# Reading a minibinder's interface, swap by swap

The target is 2-oxo-4-hydroxy-4-carboxy-5-ureidoimidazoline decarboxylase from Gammaproteobacteria.

Target sequence: MEIDTFNGLGHAEAADVMQRCCTASRWVNRMVEGRPYPGIAEMLEKAREHWSGMVEPDWLEAFEGHPRIGDPESLKAKYRATRATASGEQSSVRQADEETLTALAEGNQAYVERFGFIFIIFASGKSAPEMLAHLRSRLGNNRRTELATAAGEQWKITRRRLEELFAFTRSHAA

Starting minibinder, 67 residues: SEAEEIAEALGLRLLRAFNRGTPEQLRELRRRIRDFRRRFPDHPDIEGFEDVLRQLESLFGFPFFDQ

Backbone model:
Amino acid sequence: MEIDTFNGLGHAEAADVMQRCCTASRWVNRMVEGRPYPGIAEMLEKAREHWSGMVEPDWLEAFEGHPRIGDPESLKAKYRATRATASGEQSSVRQADEETLTALAEGNQAYVERFGFIFIIFASGKSAPEMLAHLRSRLGNNRRTELATAAGEQWKITRRRLEELFAFTRSHAA
Amino acid sequence: SEAEEIAEALGLRLLRAFNRGTPEQLRELRRRIRDFRRRFPDHPDIEGFEDVLRQLESLFGFPFFDQ
């Protein structure tokens, strides 16, 4: 989406666009009220500034906008059987990935039980073992520390979402 | 069938994206799932594909899937 297109949207439409980046209502409203933005750089600067002004209720509202990281067991079971006649090497690699995904799902369940909110991580380019190591390390935090850590990860996600919407041209042939 | 071949390829791509998935791979998955839903709107795997896609979007910082 072009920045000038966003600047020209009605309030409700602009709020819907911002909500795709972060579901904290106060942050969304401040971003809409802060229009017009001359470009992505100023939009990102304002986005960071407004997020730094959020508090725990706003953070929790943002976290609720994410799905829980679950085990895709039904998908794994279906495509494990379909590919069972592939080379044993290919089967072993898929098994290792599935074991790590199972551990992530179990760890995510433990995380929610401990902290009362879902596990938030910006994991673009991370391996599945790296994600699991972060989850296991963060399970050791006290809740105050973990809230601040999760809020930091939410910012990385929100920043990337804004970049994906406004800085990356999606002009692909159909 | 063509639907089952496409569904198998999508399922494998979704599972592999959890391990060092790239923004380009995720953009391709979003496009392929959109096209699959358009062509086979009643396919039983669509909900599972979209659930896994939402998890990947959360992890990689993509805005929620949009038509």

The binder's first helix lies against target Leu75, Tyr79 and Leu101, while its second offers a salt bridge to target Glu164. Its third helix meets the target loops around Ile69 and Ala123, and the tail beyond it reaches target Arg20 and Arg161.

All structures and outcomes here are computed by a structural model, so they are plausible but untested. Each trial modifies the baseline, the best design so far, and swaps always name binder residues.

## The tail and the flanking helices

Trial 1. Binder Phe64, in the tail, only brushes target Arg20, Gly65, His66 and Arg161. What does Phe64→Pro do?

Prediction: Binding is predicted to be much stronger, and Pro64 joins the baseline. The proline rests against target Arg20 and hydrogen-bonds to it through the backbone, while binder Leu12 gains contact with target Val93. Proline restricts backbone motion, which may hold the tail in a shape that suits the site.

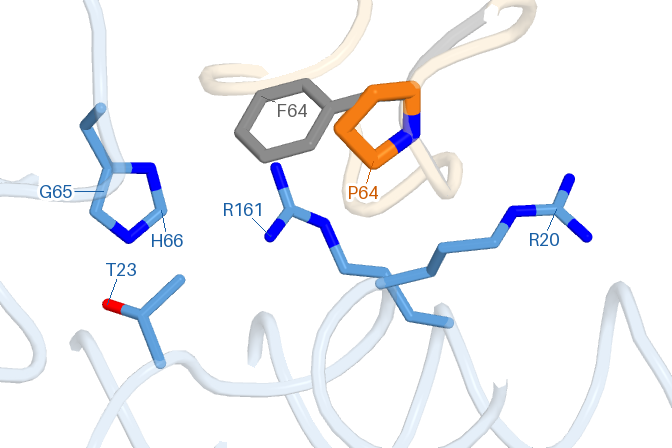
Phe64→Pro near target Arg20, His66 and Arg161, with the old side chain gray, the new one orange and target residues blue. Dashes in these pictures mark polar contacts in a single prediction; some don't hold up in repeat predictions, and the text doesn't count them.

Trial 2. Binder Leu10 in helix 1 has no lasting target contact. Gln55 in helix 3 lies against target Pro67 and Ile69 and hydrogen-bonds to the Gly70 backbone, while the tail's Gly61 pairs backbones with target Arg161. How do Leu10→Lys, Gln55→Ile and Gly61→Leu fare together?

Prediction: The variant comes out far behind in the prediction, with no reliable placement on the target. Isoleucine cannot make glutamine's side-chain hydrogen bond, and leucine may crowd the turn at 61, but no swap can be blamed alone.

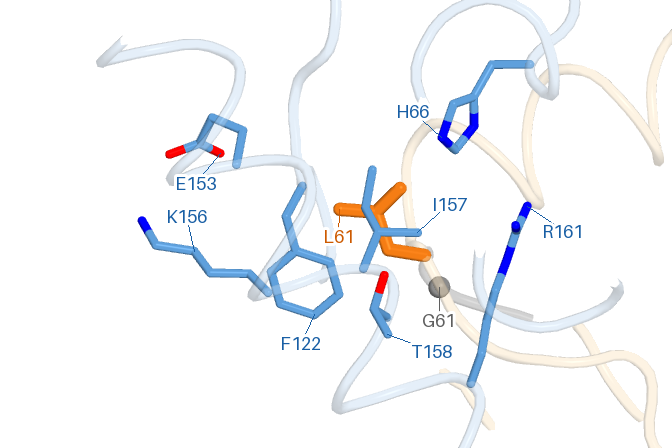
Gly61→Leu, overlaid on the earlier design's pose, near target His66, Phe122, Ile157 and Arg161.

## Helix 1 and its neighbours

Trial 3. Binder Arg20, at the end of helix 1, shares a backbone hydrogen bond with target Lys126, touches Ser127 and forms a salt bridge with Glu130. What happens with Arg20→Asp?

Prediction: Predicted affinity falls sharply. Asp20 makes no lasting target contact, and binder Leu12 and Asn19 lose their packing against target Val93 and Ser127, respectively. In this baseline the arginine is engaged, so replacing it with an acid near target Glu130 probably turns attraction into repulsion.

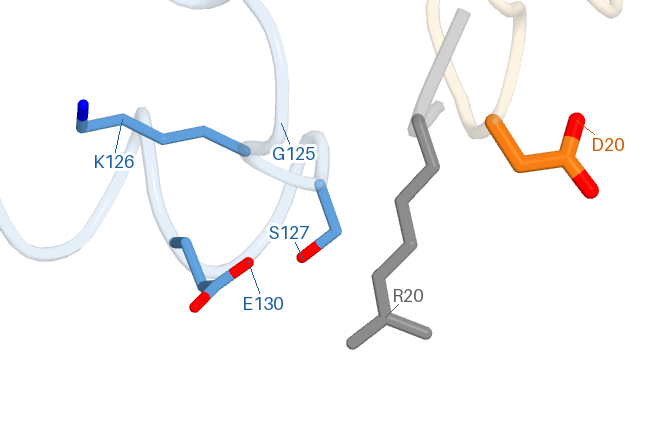
Arg20→Asp beside target Lys126, Ser127 and Glu130.

Trial 4. Binder Asn19 touches target Ser127 and hydrogen-bonds to the Ala128 backbone. In the tail, Phe62 leans on target Glu164, with a backbone hydrogen bond to Arg161. What follows from Asn19→Phe and Phe62→Leu?

Prediction: Predicted binding is weaker. Binder Leu62 keeps the same contacts, and Phe19 spreads over target Asp97, Thr100, Leu101, Ala128 and Pro129. Binder Leu15 and Phe18 also gain contacts, but its Arg20 lets go of target Lys126 and Ser127. Covering acidic Asp97 with a nonpolar ring may be costly, as may shrinking residue 62.

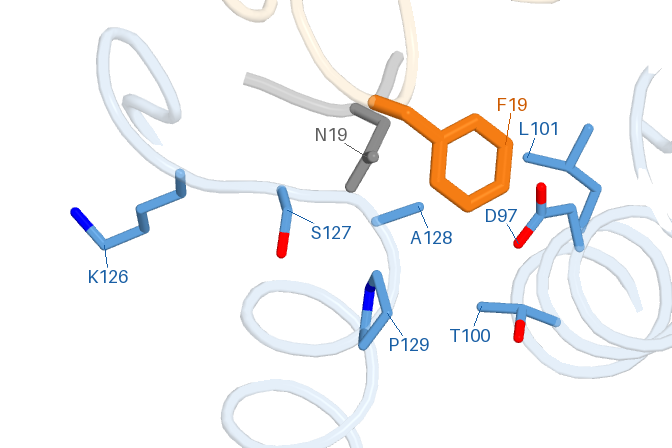
Asn19→Phe among target Asp97, Leu101, Ala128 and Pro129.

Trial 5. In helix 1, Gly11 grazes target Leu75, and Leu12 meets target Tyr79, Glu89 and Val93. In helix 3, Leu59 nestles among target Ile69, Ala123 and Met131, pairing backbones with Ala123. What about Gly11→Trp, Leu12→Asp and Leu59→Glu?

Prediction: Predicted binding is far weaker, and the model finds no convincing complex. Putting acids against largely nonpolar surfaces is a likely cause, since burying a charge strips away its water. The bulky tryptophan could also contribute.

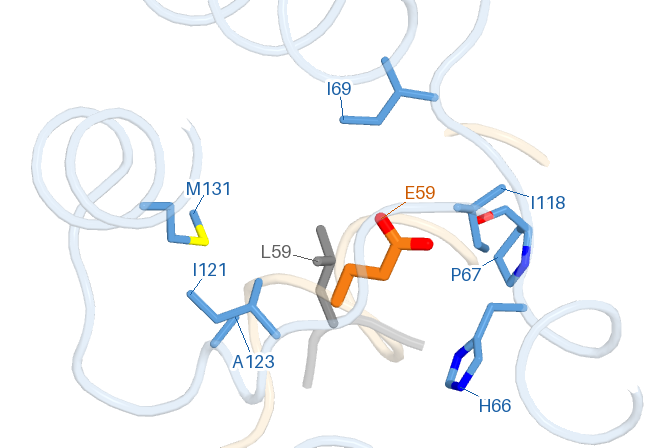
Leu59→Glu near target Ile69, Ala123 and Met131.

Trial 6. Binder Ala9 in helix 1 and Thr22 in the following loop have no regular target partners, while Asn19 meets target Ser127 and Ala128. How do Ala9→Val, Asn19→Arg and Thr22→Asp fare?

Prediction: Predicted affinity rises, and all three swaps enter the baseline. Binder Arg19 forms a salt bridge with target Asp97 and a backbone hydrogen bond with Ala128, while binder Val9 and Asp22 stay unengaged. Binder Arg20 loosens from target Lys126 and Ser127, and binder Leu12 leaves target Val93. The new charge pair is the likeliest benefit, though it is not tested alone.

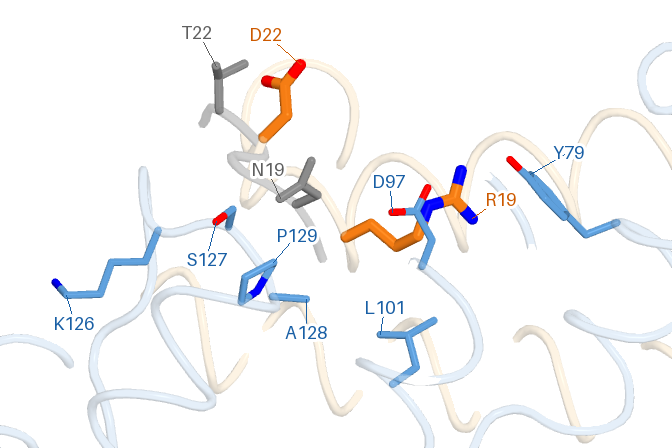
Asn19→Arg and Thr22→Asp, with target Asp97, Leu101 and Ala128.

## Helices 2 and 3 and the surrounding contacts

Trial 7. Binder Arg31 in helix 2, and Glu50 and Asp51 in helix 3, make no consistent contact with the target. What do Arg31→His, Glu50→Arg and Asp51→Glu do?

Prediction: Predicted binding is about the same, so the baseline stands. Binder Glu51 just reaches target Ser74. Elsewhere, binder Glu8 loses a hydrogen bond to target Thr82, and binder Leu14 leaves target Leu75. The swapped positions probably lie too far out to matter much here.

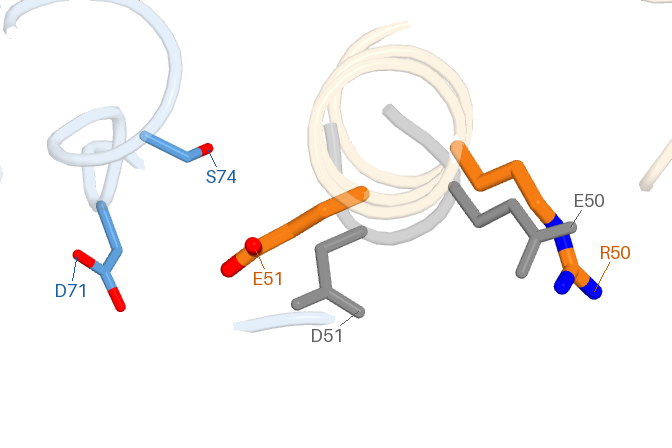
Asp51→Glu and Glu50→Arg, with target Asp71 and Ser74.

Trial 8. Binder Gln55 holds the target loop at Pro67, Ile69 and Gly70. Binder Glu57 skims target Arg161, whose backbone bonds to binder Gly61. What comes of Gln55→Lys, Glu57→Gln and Gly61→Asp?

Prediction: Predicted affinity falls steeply, leaving no trustworthy bound structure. As in trial 2, positions 55 and 61 change together. Either the glutamine's hydrogen bond or glycine's small size and flexibility may be needed, or both.

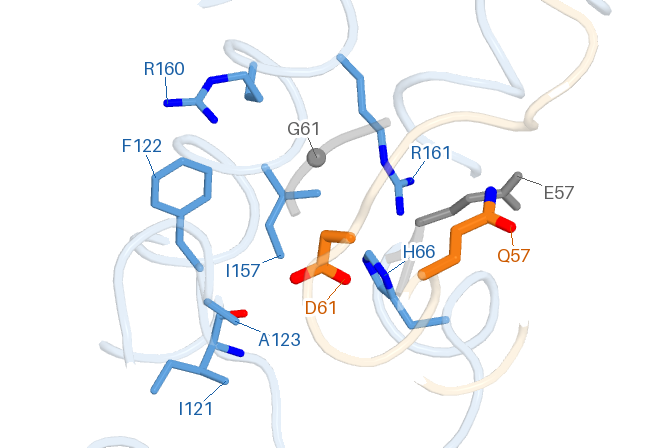
Gly61→Asp and Glu57→Gln near target Phe122, Ile157 and Arg161.

Trial 9. Binder Leu12 touches target Tyr79, Arg27 in helix 2 pairs with target Glu164, and Phe60 in helix 3 covers target Ala123 and Ser124. How do Leu12→Met, Arg27→Lys and Phe60→Tyr compare?

Prediction: This design comes out behind in the prediction. Lys27 keeps the salt bridge and Tyr60 keeps the packing, but Met12 no longer holds target Tyr79. That loss may explain the result, although tyrosine's added hydroxyl could also carry a cost.

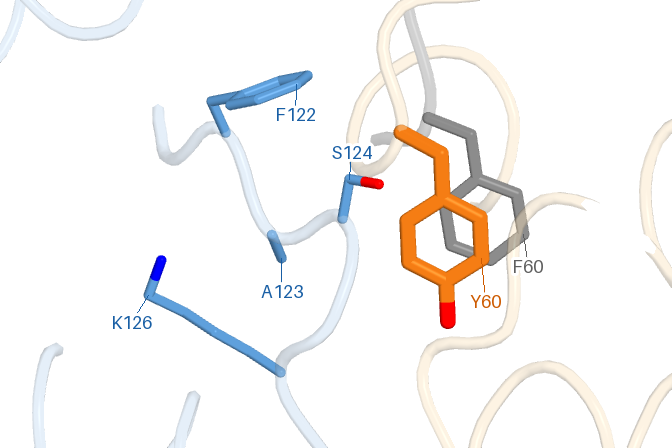
Phe60→Tyr beside target Ala123 and Ser124.

Trial 10. Binder Arg20 now only grazes target Lys126 and Ser127. Binder Phe60 sits on target Ala123 and Ser124, and binder Pro64 engages the target's own Arg20. What happens with Arg20→Asn, Phe60→Arg and Pro64→Phe?

Prediction: Binding is predicted to be much weaker, and the binder's position becomes uncertain. Undoing trial 1's proline probably hurts, and a charged side chain at 60 may compound the loss.

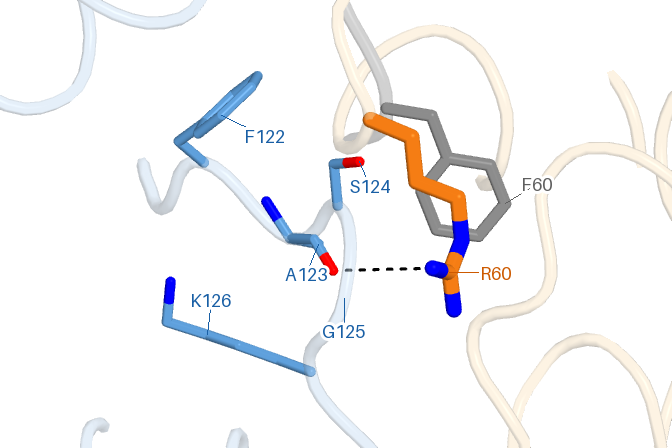
Phe60→Arg near target Ala123, Ser124 and Lys126.

Trial 11. Binder Gln55 and Phe60 meet the target loops around Ile69 and Ala123, respectively, while the binder's terminal Gln67 brushes target Arg20. What do Gln55→Ser, Phe60→His and Gln67→Glu bring?

Prediction: The variant lands far behind in the prediction, without a dependable binding arrangement. Serine may be too short to reach target Gly70, and histidine is more polar than phenylalanine, so helix 3 could be losing its hold on both loops.

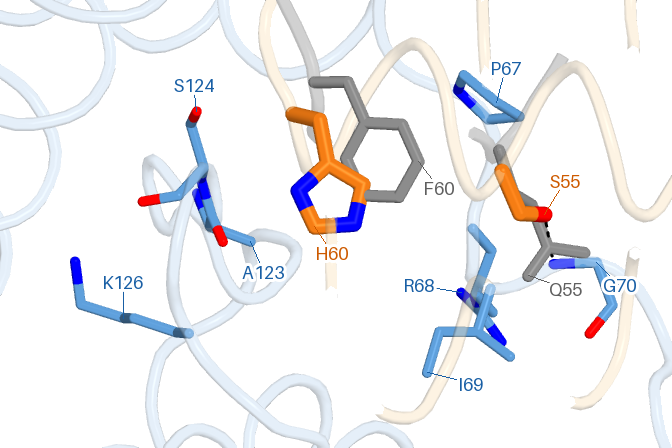
Phe60→His and Gln55→Ser, with target Ile69, Gly70, Ala123 and Ser124.

## Along helix 1 and across to position 60

Trial 12. Binder Phe18 in helix 1 presses against target Ile69 and Leu101, and binder Phe60 against target Ala123 and Ser124. What is the effect of Phe18→Arg with Phe60→Leu?

Prediction: Predicted affinity falls a long way, and the model cannot settle on a complex. Arginine would bring charge into a hydrophobic patch, while leucine lacks the ring's flat face. Either could be responsible.

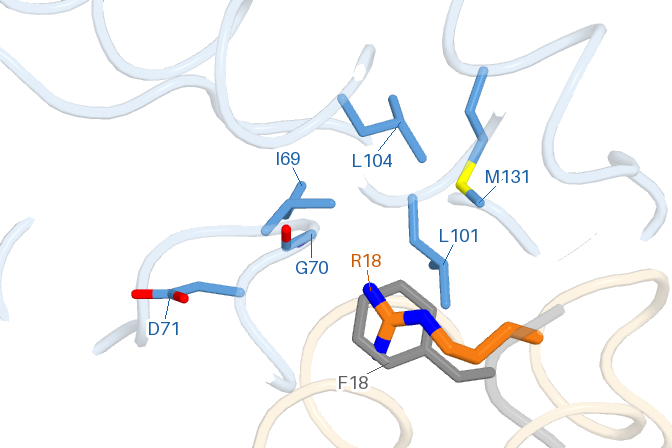
Phe18→Arg among target Ile69, Leu101, Leu104 and Met131.

Trial 13. Binder Ala7, early in helix 1, makes only glancing contact with target Lys78. What does Ala7→Phe do?

Prediction: Predicted binding is far weaker. Binder Phe7 and Phe49 now touch target Thr82, and binder Phe18 reaches target Ala128. However, binder Glu4, Glu8 and Leu12 lose their respective links to target Lys78, Thr82 and Tyr79. The large ring seems to shift how the helix sits.

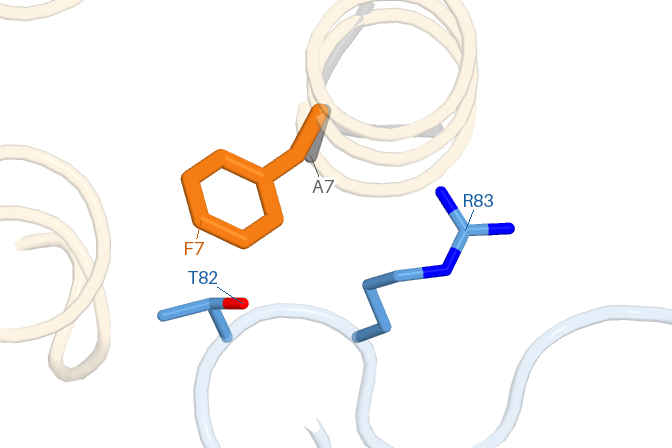
Ala7→Phe near target Thr82 and Arg83, with the old binder overlaid on the new pose.

Trial 14. Binder Arg20 lightly touches target Lys126 and Ser127, and binder Glu50 has no regular partner there. How do Arg20→Asp and Glu50→Arg fare?

Prediction: Predicted affinity is essentially unchanged, and the baseline stays. Asp20 skims the same residues, while binder Glu4 loses its salt bridge to target Lys78. The contrast with trial 3 probably reflects context: since trial 6, the arginine has had little contact to lose.

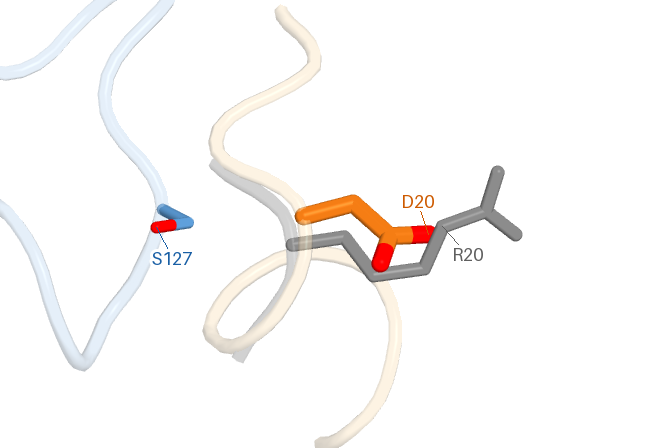
Arg20→Asp beside target Ser127.

Trial 15. Binder Phe60 lies over target Ala123 and Ser124. What happens with Phe60→Trp alone?

Prediction: Predicted binding is weaker. Trp60 keeps that packing and adds a hydrogen bond to the target's Ala123 backbone, while binder Glu8 loses its bond to target Thr82. These contacts do not clearly explain the result, though the larger ring may fit less comfortably.

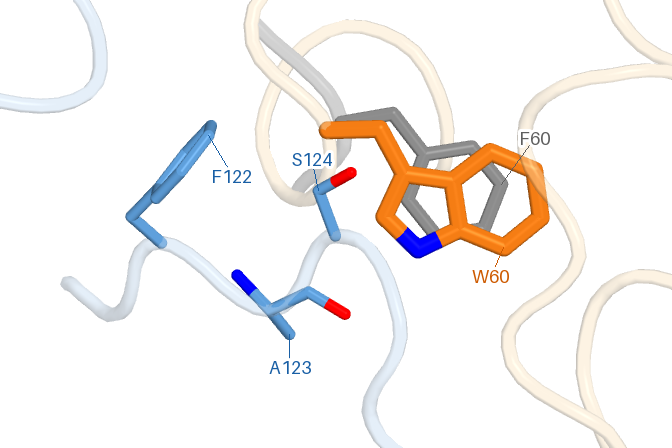
Phe60→Trp with target Phe122, Ala123 and Ser124.

## Around helix 2 and the tail

Trial 16. Binder Arg20 still only brushes target Lys126 and Ser127, and binder Arg31 has no lasting target contact. What about Arg20→Asp paired with Arg31→His?

Prediction: The pair comes out ahead in the prediction and joins the baseline. Neither residue gains a contact, and binder Glu8 loses its hydrogen bond to target Thr82, so the contacts offer no explanation. Each swap has appeared in a neutral combination, and neither can take the credit alone.

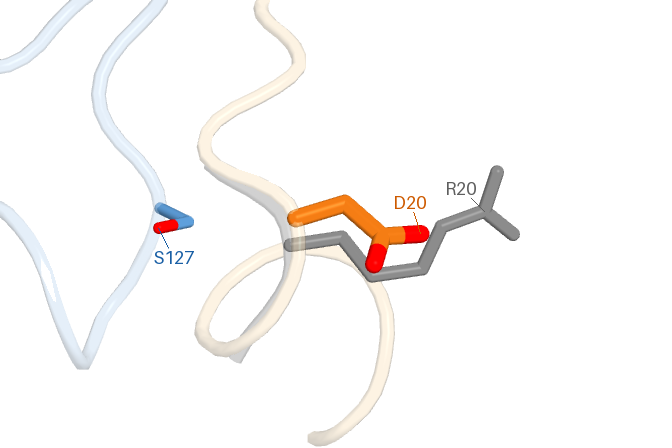
Arg20→Asp shown with target Ser127.

Trial 17. Binder Pro23, at the start of helix 2, grazes target Ser124 and Gly125. Binder Phe62 leans on target Glu164 and bonds through its backbone to target Arg161. What do Pro23→Tyr and Phe62→Ser do?

Prediction: Predicted affinity falls heavily, and neither swap is kept. Tyr23 reaches target Arg160, while Ser62 retains the backbone bond but loses the packing against target Glu164. The tail may need that bulk, or helix 2 may need proline to define its start.

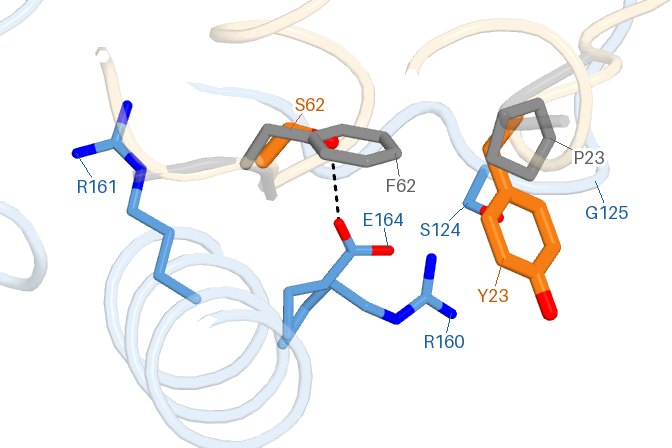
Pro23→Tyr and Phe62→Ser near target Arg160, Arg161 and Glu164.

## What this target wants from a binder

The best design overall comes from trial 16, with predicted binding far stronger than at the start and a confidently modelled interface. It carries Ala9→Val, Asn19→Arg, Arg20→Asp, Thr22→Asp, Arg31→His and Phe64→Pro.

Final sequence: SEAEEIAEVLGLRLLRAFRDGDPEQLRELRHRIRDFRRRFPDHPDIEGFEDVLRQLESLFGFPPFDQ

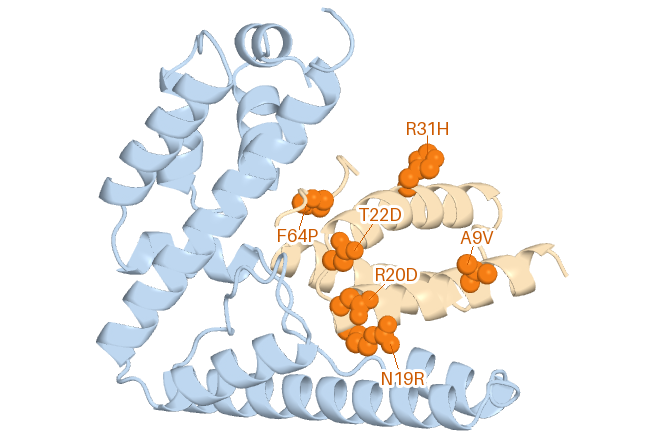
The whole final complex, with the target pale blue, the binder pale orange and side chains that differ from the start as orange spheres.

The predictions favor a hydrophobic binder face. Leu12 and Leu15 meet target Tyr79, Phe49 and Val52 meet target Leu75, Phe18 covers target Leu101, Leu104 and Met131, and Leu59 sits against target Ile69 and Ala123. At binder position 60 they favor phenylalanine, although tryptophan is the only alternative tested alone.

Around that face, they favor matched polar partners: binder Arg19 for target Asp97, a positive residue at 27 for target Glu164, and binder Gln55 for the target's Gly70 backbone. In the tail, they favor Gly61 and Phe62 along target Arg161 and Glu164, followed by prolines against target Arg20. Binder Pro64 is the one gain traced to a single swap.

The predictions disfavor a large ring at binder position 7, along with combinations that put charge on the hydrophobic face, replace Gln55 and Gly61, or shrink Phe62. They accept an acid at binder position 20 only in designs where the arginine it replaces has already loosened from the target.